# Mutating a nanobody against an anti-sigma factor

How does a binder grip a surface that offers few large side chains to hold? This site, on an anti-sigma factor from an Acidimicrobiia bacterium, is made largely of strands rich in glycine, alanine, serine and threonine, with charged residues around them. A binder has to fit the small residues while accommodating the charges.

The target sequence is: MPDAADSEHAVIRLDLPAHPRYVSAARVVAASLGAEAGLSVDELDDLRLGVGELVATLIDGAGPEARLGLAYTTNADAVTVTGAISGSSRHAEPDDLTRRILSAVTDTYELDGGSFSLTKTRGEF

The starting binder, a 113-residue nanobody, is: QVQLVESGGGLVQPGRSLRLSCAASGYTFNILVMAWYRQAPGKQRELVASINIFGRIDYADSVKGRFTISRDNGKNTVYLQMNSLKPEDTAVYYCNVNGKRYWGQGTQVTVSS

The predicted pose of the binder on its target:
């Protein structure tokens, strides 16, 4: 088989219009995978909120033709969500409230230009 | 740390072709969008073409019909086939992943008589 480095393998990938009406779809998929990874109800709430905030920030100001790509990766105790905008050169920055929310509800997150990632890990037990 | 290595640039006469390639490594996330940008002296860096993992492609108007972007998902490599090159295509070409504000050295393309 090939000698090239493999990309991360996503369990689910979504291709969505970059529009607020589809933020809920991104959140629901994350919650479903989080439940399979054993996240608690509170951790699932955190995950939904974090995904919602990052997706909303990323699509803010995006033009009508912009697309949001999402990839969801899971392992035994964590969900990682990566998102990227295509079809737009504008990239919004999160405000102070959004940053505080993200820090409180994720284990890690990054928002850089036209993309984000976040990870939520199952707590102890 | 993400590493982006562009190659395939050179000096060519107008009307000729070049094929650029870029390999991405050192990432811990899914690469969803790969793109080519270019920057001519004294100008802002501009998007030339982008392609996502679903095969959706966007081109700058100035290159439509002449340039073709493609990617090899197995190798996280993006290509730019540049046909019918014009002097105004002269620039340093940079690849980009996921719209991040990280840039490699780029590869110089010079189109000159």
């Amino acid at each position: 088989m090939p000698d090239a480095a493999d990309s991360e393998h996503a369990v689910i990938r979504l291709d969505l219009p970059a529009h607020p009406r589809y933020v809920s779809a991104a959140r629901v998929v994350a919650a479903s995978l989080g439940a399979e990874a054993g996240l608690s109800v509170d951790e699932l709430d955190d995950l939904r909120l974090g995904v919602g905030e990052l997706v909303a920030t990323l699509i803010d100001g995006a033009g009508p033709e912009a697309r949001l790509g999402l990839a969801y990766t899971t392992n035994a105790d964590a969900v990682t969500v990566t998102g990227a905008i295509s079809g737009s050169s504008r990239h919004a920055e999160p405000d102070d409230l959004t940053r505080r929310i993200l820090s409180a509800v994720t284990d890690t997150y990054e928002l850089d230009g036209g993309s984000f990632s976040l990870t939520k890990t199952r707590g102890e037990f | 740390q993400v590493q982006l290595v562009e190659s395939g640039g050179g000096l060519v006469q107008p009307g000729r072709s070049l094929r650029l390639s870029c390999a991405a490594s050192g990432y811990t996330f899914n690469i969803l969008v790969m793109a080519w940008y270019r920057q001519a002296p004294g100008k802002q860096r501009e998007l030339v073409a982008s392609i996502n993992i679903f095969g959706r492609i966007d081109y700058a108007d100035s290159v439509k019909g002449r340039f073709t972007i493609s990617r090899d998902n197995g190798k996280n490599t993006v290509y730019l086939q540049m046909n019918s090159l014009k002097p105004e295509d002269t620039a340093v070409y940079y690849c980009n992943v996921n719209g991040k504000r990280y840039w490699g050295q780029g590869t110089q393309v010079t189109v000159s008589s």

All structures and binding changes here come from a computer model's assessment of each interface, not from measurement. Residues are numbered sequentially along each chain, without an antibody numbering scheme. Each round mutates the best binder so far, the incumbent, and is compared with it.

1. What does Phe54Val do in the binder's CDR2 loop? The phenylalanine rests against the target's Arg13, Leu14 and Asp15. The mutation is predicted to weaken binding, and the starting design remains the incumbent. The variant has no reliable pose, but valine is probably too short to cover this stretch of strand as a ring does.

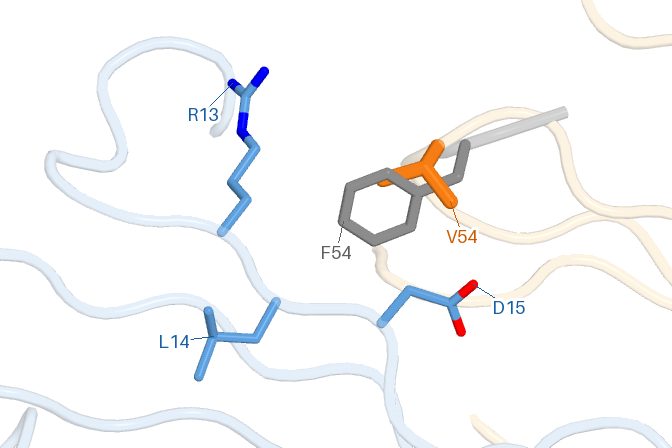
Phe54Val near the target's Arg13, Leu14 and Asp15, with the old side chain gray, the new one orange and target residues blue. Only one of the repeated predictions is pictured each time, with dashes for its possible hydrogen bonds; the text counts only contacts that most of the models share.

2. How does Phe54Ile fare together with Asn52Asp? Phe54 covers the same strand, while Asn52 only grazes the target's Asp15 and Ser86. The pair ranks far worse, and no dependable pose emerges. Losing the ring and bringing a negative charge near Asp15 could both contribute.

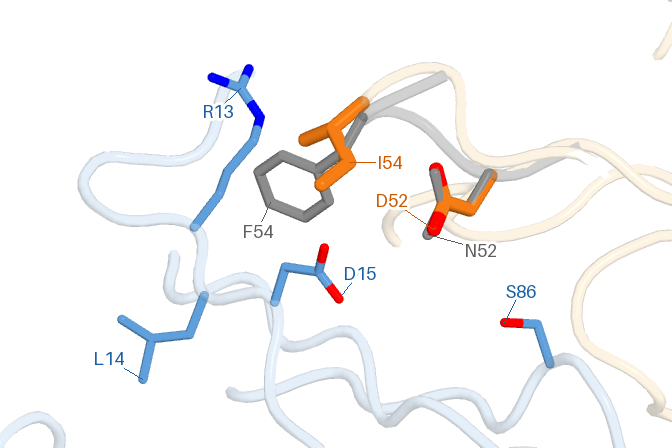
Phe54Ile and Asn52Asp overlaid on the incumbent's pose, near the target's Arg13, Leu14, Asp15 and Ser86.

3. What follows from Arg101Ser in CDR3? The arginine forms a salt bridge with the target's Glu93, lies against Gly113 and hydrogen-bonds to Asp112 through its backbone. Computed binding goes up, making this the incumbent. Serine keeps the backbone bond and adds another hydrogen bond to Asp112. The salt bridge seems dispensable, perhaps because exposed ion pairs gain little over contact with water.

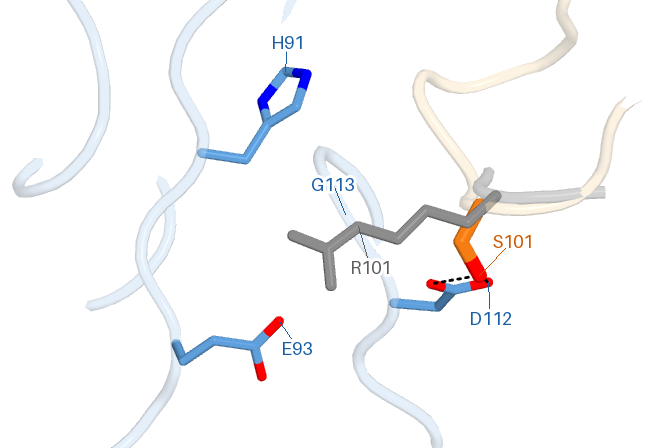
Arg101Ser near the target's Glu93, Asp112 and Gly113.

4. What about Phe29Asp with Gly99Asn? Phe29, in CDR1, has no lasting target contact, and Gly99 shares a backbone hydrogen bond with the target's Gly114. The pair outperforms the incumbent in silico and replaces it. Asn99 keeps that bond and adds others to the target's backbone at Ile85 and Ser88, although the binder's Asn98 loses some contact with Ser115. Asp29 sits near the target's like-charged Glu110. The added bonds may help, but neither mutation can be credited alone.

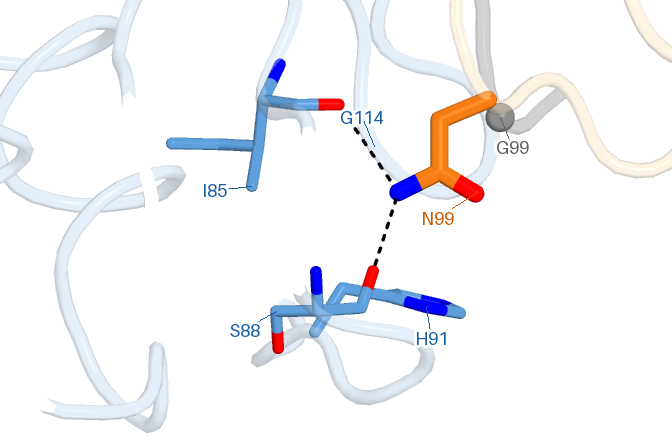
Gly99Asn near the target's Ile85, Ser88 and Gly114.

5. What is the effect of Asp29Ser? The aspartate's only notable neighbor is the target's negative Glu110. The variant ranks worse. Serine merely brushes the target's Asp6, while the binder's Asn98 leaves Ala84 and Asn99 loses its bond to Ser88. Removing a repulsion would ordinarily help, so the local contacts do not explain this result.

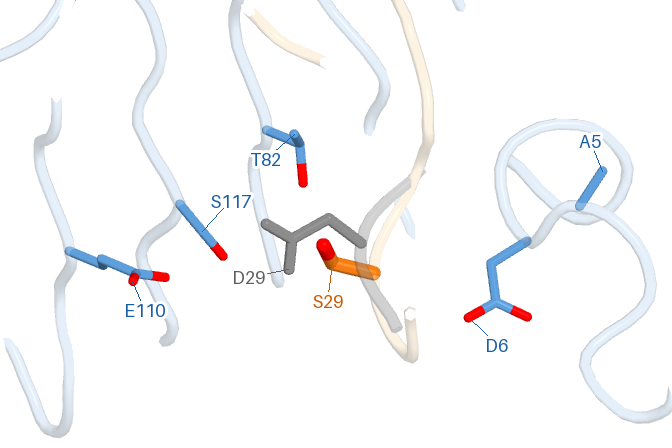
Asp29Ser near the target's Asp6 and Glu110.

6. How do Ile31Val and Leu32Phe play out in CDR1? Ile31 hardly reaches the target's Ala5, whereas Leu32 sits on Gly69, Leu70, Thr82, Gly83 and Ala84. Computed binding drops sharply. Val31 makes no consistent contact, and Phe32 covers leucine's patch plus Ala71. The ring may fit this shallow surface poorly despite touching more of it, though the mutations are not tested separately.

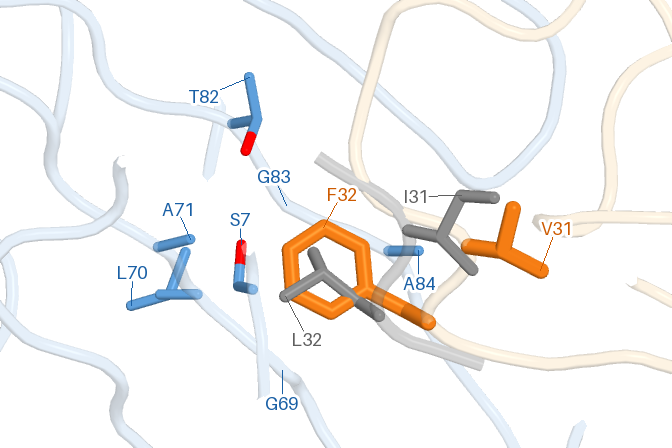
Leu32Phe and Ile31Val near the target's Gly69, Leu70, Ala71, Thr82, Gly83 and Ala84.

7. What comes of Val33Ser? This CDR1 valine leans on the target's Ser86. Predicted binding is about the same, and the incumbent stays. Serine only skims Ile85 and Ser86, while the binder's Tyr37, Leu47 and Asp58 pick up contacts at the target's Gly87 and Ser89. These may offset a small loss of packing.

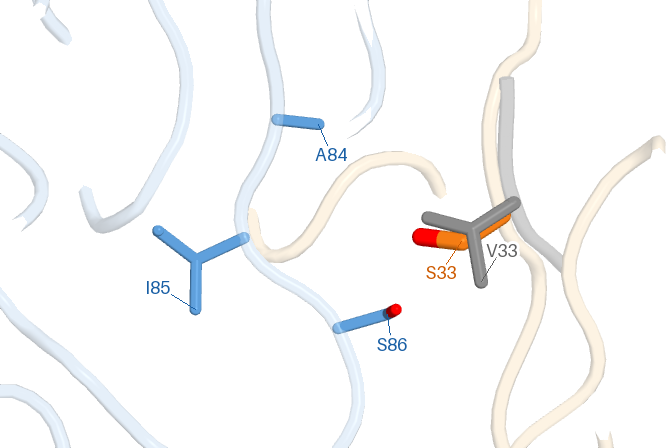
Val33Ser near the target's Ala84, Ile85 and Ser86.

8. Where do Asn30Val and Arg56Lys lead? Asn30 touches the target's Ala71 and Thr82 and hydrogen-bonds to Thr73. Arg56, in CDR2, pairs with the target's Asp15 and lies against the like-charged Arg67. Together the mutations are expected to hurt. Val30 retains only Ala71, Lys56 holds no stable contact, and the binder's Asn99 loses its bond to Ser88. Valine's side chain cannot hydrogen-bond and lysine lacks arginine's flat tip, so either could be responsible.

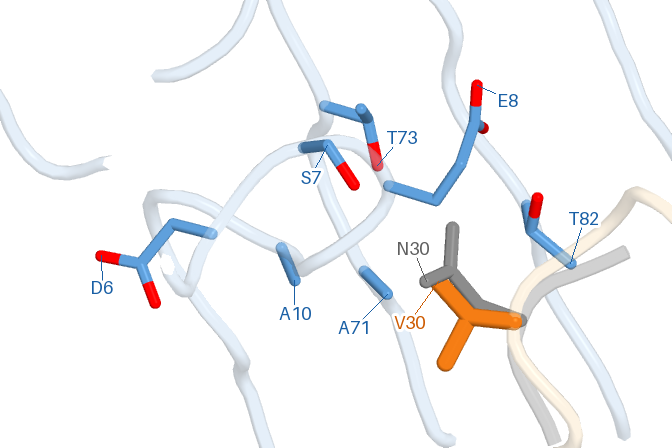
Asn30Val near the target's Ala71, Thr73 and Thr82.

9. What happens with Tyr27Arg and Ile31Leu? Both original CDR1 residues only graze the target's Ala5. The variant ranks about level with the incumbent, which is kept. Neither new side chain finds a lasting partner, suggesting that these positions contribute little in this pose.

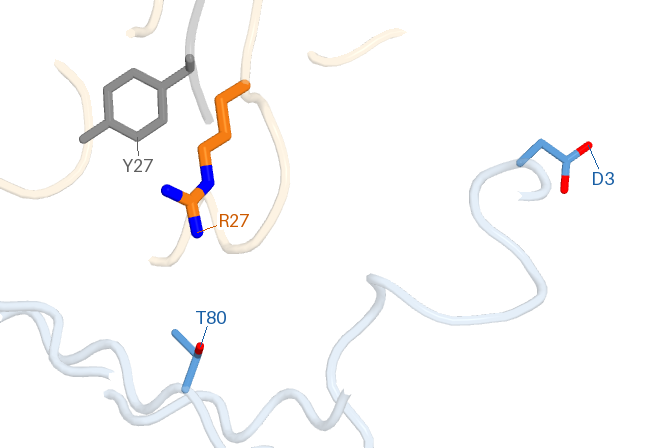
Tyr27Arg near the target's Asp3 and Thr80.

10. How does the binder respond to Asn52Ser, Lys100Asn and Ser101Met? Asn52 now hydrogen-bonds to the target's Asp15, Lys100 touches Asp112 and bonds to Ser115, and Ser101 bonds to Asp112. The trio is predicted to strengthen binding and becomes the incumbent. The pose shifts: Met101 settles on the target's Thr82 and Phe116, Asn100 lies against Asp112 and Gly113, and Ser52 just reaches Ser86. The binder's Tyr27 gains a bond to Thr73 and its Asp29 engages Val11 and Arg13, while Arg56 gives up its salt bridge. Methionine's nonpolar packing and the closer CDR1 fit are plausible reasons, but no mutation is isolated.

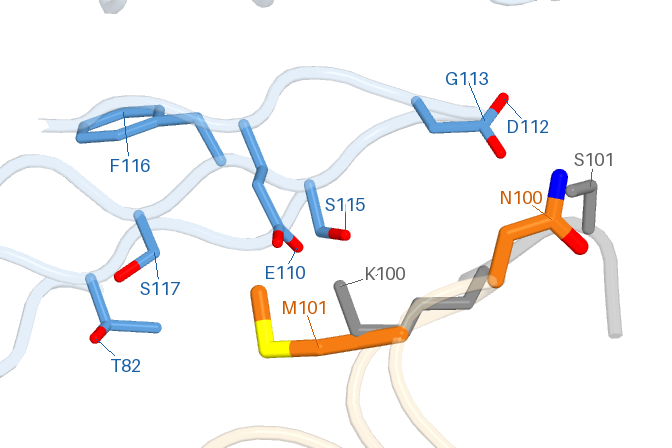
Lys100Asn and Ser101Met near the target's Thr82, Asp112, Gly113 and Phe116.

11. What do Phe54His and Asp58Glu do to CDR2? Phe54 still spans the target's Arg13 to Asp15, and Asp58 lightly touches Ser86 and Gly87. The pair underperforms badly in silico and yields no trustworthy pose. Histidine's smaller, more polar ring may be a poor substitute, though the longer acid could share the blame.

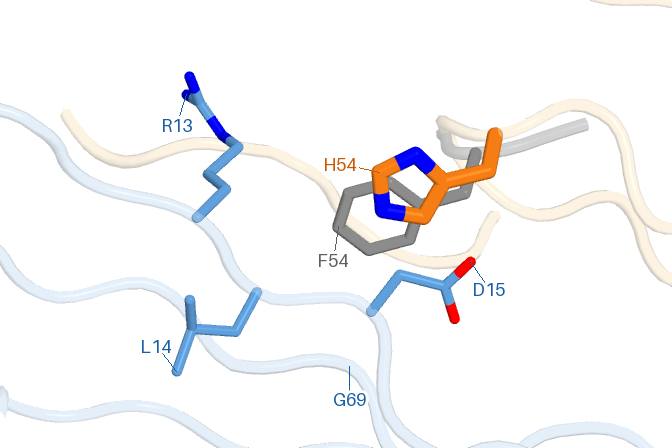
Phe54His overlaid on the incumbent's pose, near the target's Arg13, Leu14 and Asp15.

12. What results from Asp58Gln with Asn98Thr? Asp58 makes only those light contacts, while Asn98, in CDR3, rests on the target's Ala84 and bonds to Ser115 through its backbone. The variant ranks far worse. It docks differently, with Thr98 at the target's Glu53 and Leu97, and Gln58 near Ile101 and Ala104. Threonine's branch near the backbone may disturb the original fit, but Gln58 could matter too.

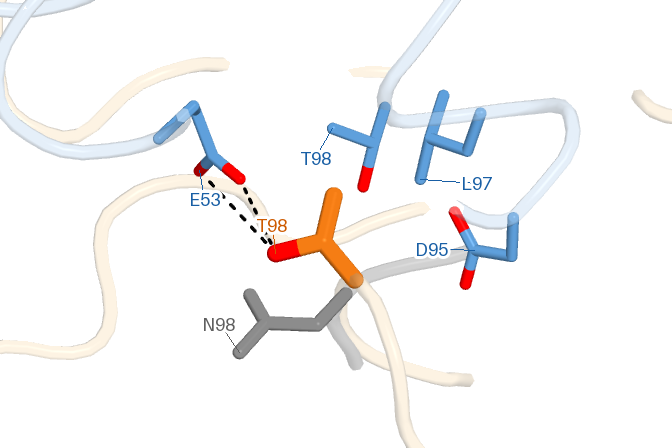
Asn98Thr near the target's Glu53 and Leu97, with the old binder overlaid on the new pose.

13. How do Tyr27Lys, Phe54Tyr and Arg56Gln combine? Tyr27 bonds to the target's Thr73, Phe54 covers Arg13 to Asp15, and Arg56 lies on Arg67 and Ser86 while bonding to the Glu65 backbone. Computed binding goes down. Lys27 loses contact. Tyr54 bonds to the Leu14 backbone, but both it and the binder's Ile53 leave Arg13. Gln56 keeps Glu65 and bonds to Ser86, yet loses Arg67. The new hydrogen bonds apparently do not repay the lost contacts.

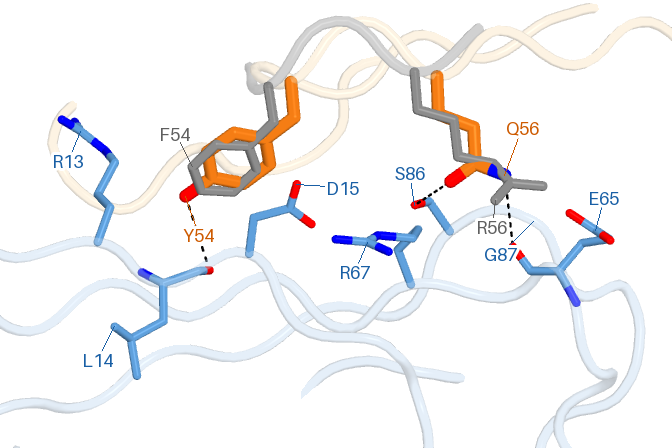
Phe54Tyr and Arg56Gln near the target's Arg13, Leu14, Asp15, Glu65, Arg67 and Ser86.

14. What does Leu32Gly change? The leucine bridges two target strands, Gly69 to Ala71 and Thr82 to Ala84. The mutation is predicted to weaken binding greatly, and no reliable pose remains. Glycine offers nothing to fill the space above these mostly small residues, which suggests that leucine serves as an anchor.

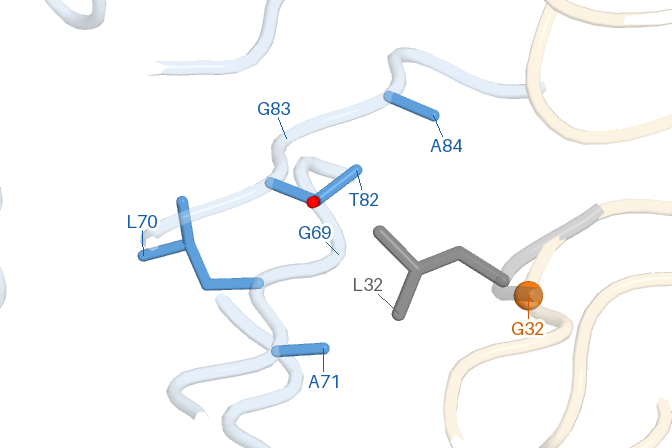
Leu32Gly overlaid on the incumbent's pose, near the target's Gly69 to Ala71 and Thr82 to Ala84.

15. What about Tyr27Asp, Asp29Asn and Asn98Lys together? Tyr27 bonds to the target's Thr73, Asp29 bonds to His9 and Arg13 and touches Val11, and Asn98 holds Ala84 and Ser115. Computed binding falls steeply, with no dependable pose. All three mutations alter the charge at contact points, so the cause cannot be narrowed to one.

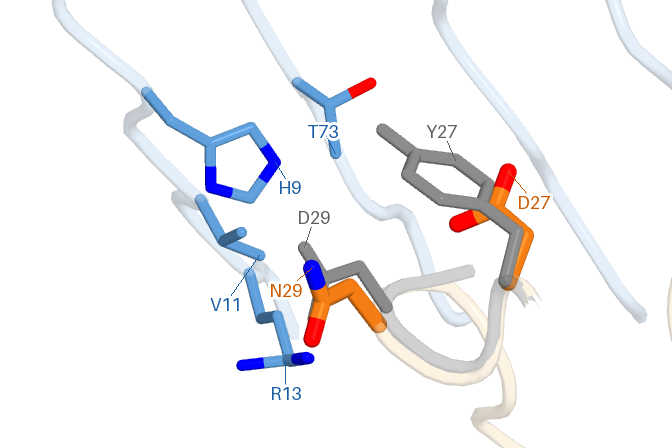
Asp29Asn and Tyr27Asp overlaid on the incumbent's pose, near the target's His9, Val11, Arg13 and Thr73.

16. What is the effect of Asn98Trp alone? The asparagine sits on the target's Ala84, its backbone bonded to Ser115. The variant ranks far worse and cannot be placed with confidence. Tryptophan is probably too bulky where CDR3 runs close to the target. With the threonine and lysine variants, this suggests a position particular about shape.

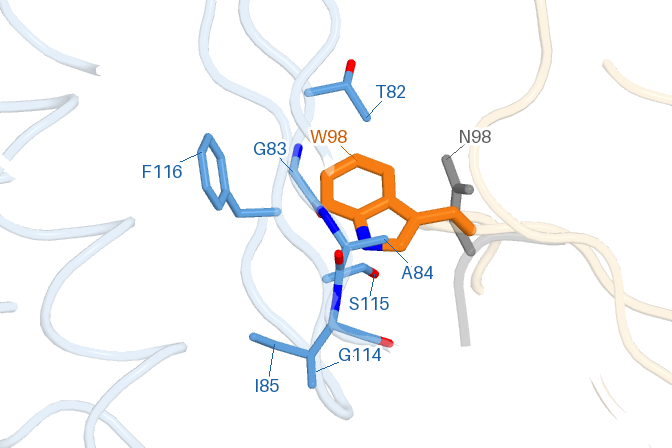
Asn98Trp overlaid on the incumbent's pose, near the target's Ala84, Gly114 and Ser115.

17. How do Val33Tyr, Asp58Leu and Asn100Ala fare? Val33 and Asp58 skim the target between Ala84 and Gly87, and Asn100 lies against Asp112 and Gly113. The set is expected to hurt severely and gives no credible pose. Tyrosine may crowd a space that accepted serine earlier, though the other mutations could contribute.

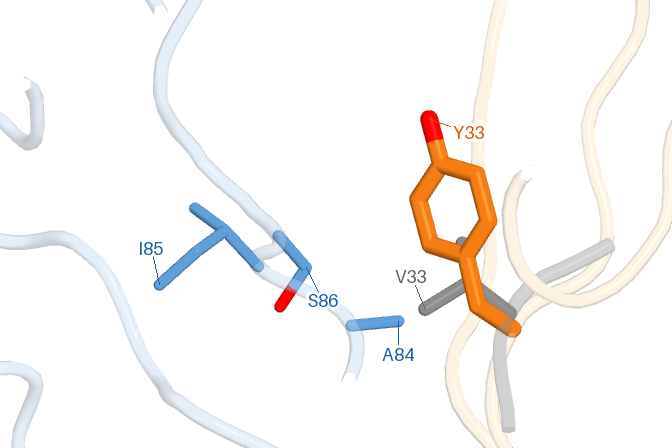
Val33Tyr overlaid on the incumbent's pose, near the target's Ala84, Ile85 and Ser86.

18. What follows from Leu32Asp? Leucine occupies the patch around the target's Leu70 and Gly83. The variant heavily underperforms in silico. The binder adopts another pose, with Asp32 against the target's Arg27 and Arg48. Burying a charge on the original, largely nonpolar patch is likely too costly.

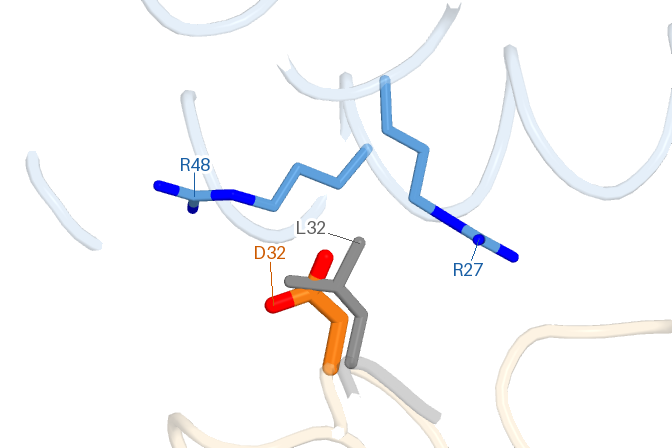
Leu32Asp near the target's Arg27 and Arg48, with the old binder overlaid on the new pose.

19. Where do Asp29Phe, Asp58Glu and Asn100Lys lead? Asp29 engages the target's His9, Val11 and Arg13, Asp58 grazes Ser86 and Gly87, and Asn100 touches Asp112 and Gly113. The variant ranks far worse. In a shifted pose, the binder's Lys100 and Arg56 form salt bridges with Glu110 and Asp15, but Phe29 and Glu58 make only glancing contact, Tyr27 loses Thr73, and Leu32 loses Gly69 and Ala71. The ion pairs seem unable to compensate for the looser CDR1 fit.

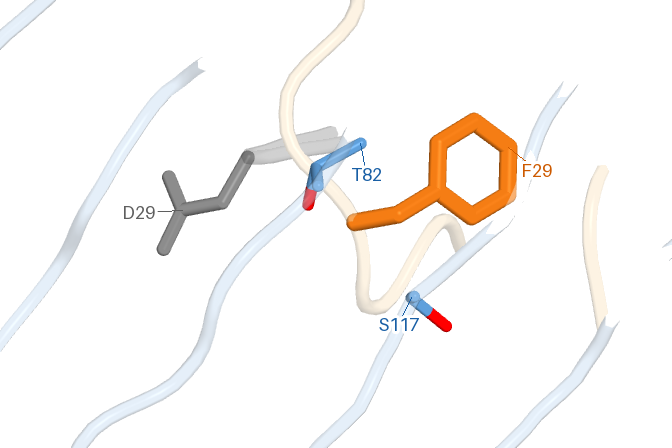
Asp29Phe near the target's Thr82 and Ser117, with the old binder overlaid on the new pose.

The best design overall is the incumbent from round 10, carrying Phe29Asp, Asn52Ser, Gly99Asn, Lys100Asn and Arg101Met. It ranks far better than the start, although its predicted interface is only moderately confident.

Its sequence is: QVQLVESGGGLVQPGRSLRLSCAASGYTDNILVMAWYRQAPGKQRELVASISIFGRIDYADSVKGRFTISRDNGKNTVYLQMNSLKPEDTAVYYCNVNNNMYWGQGTQVTVSS

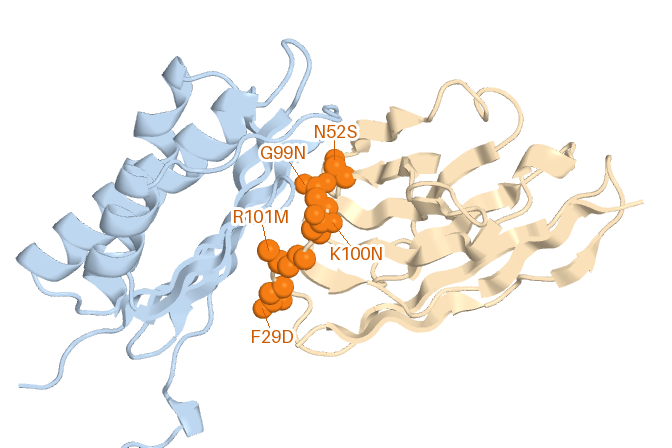
The final complex, with the target pale blue, the binder pale orange and side chains that differ from the start as orange spheres.

What does this target want from a binder? The predictions favor two nonpolar anchors: Leu32 on the patch around the target's Leu70 and Gly83, and Phe54 across Arg13 to Asp15. In CDR3 they favor compact asparagines, with Asn98 on the target's Ala84 and Asn99 bonding to exposed backbone, followed by Asn100 and a flexible, nonpolar Met101 that reaches Phe116. Support for those last three comes only from combined mutations. The binder's Asp29, Tyr27 and Arg56 add hydrogen bonds around the edges, and its position 33 tolerated a small polar residue.

The predictions argue against removing or charging the side chain at binder position 32, trading the ring at 54 for a small branched residue, or putting bulk at 98. They also offer little reason to chase salt bridges, since the best design has none and appears to rely on close packing and hydrogen bonds.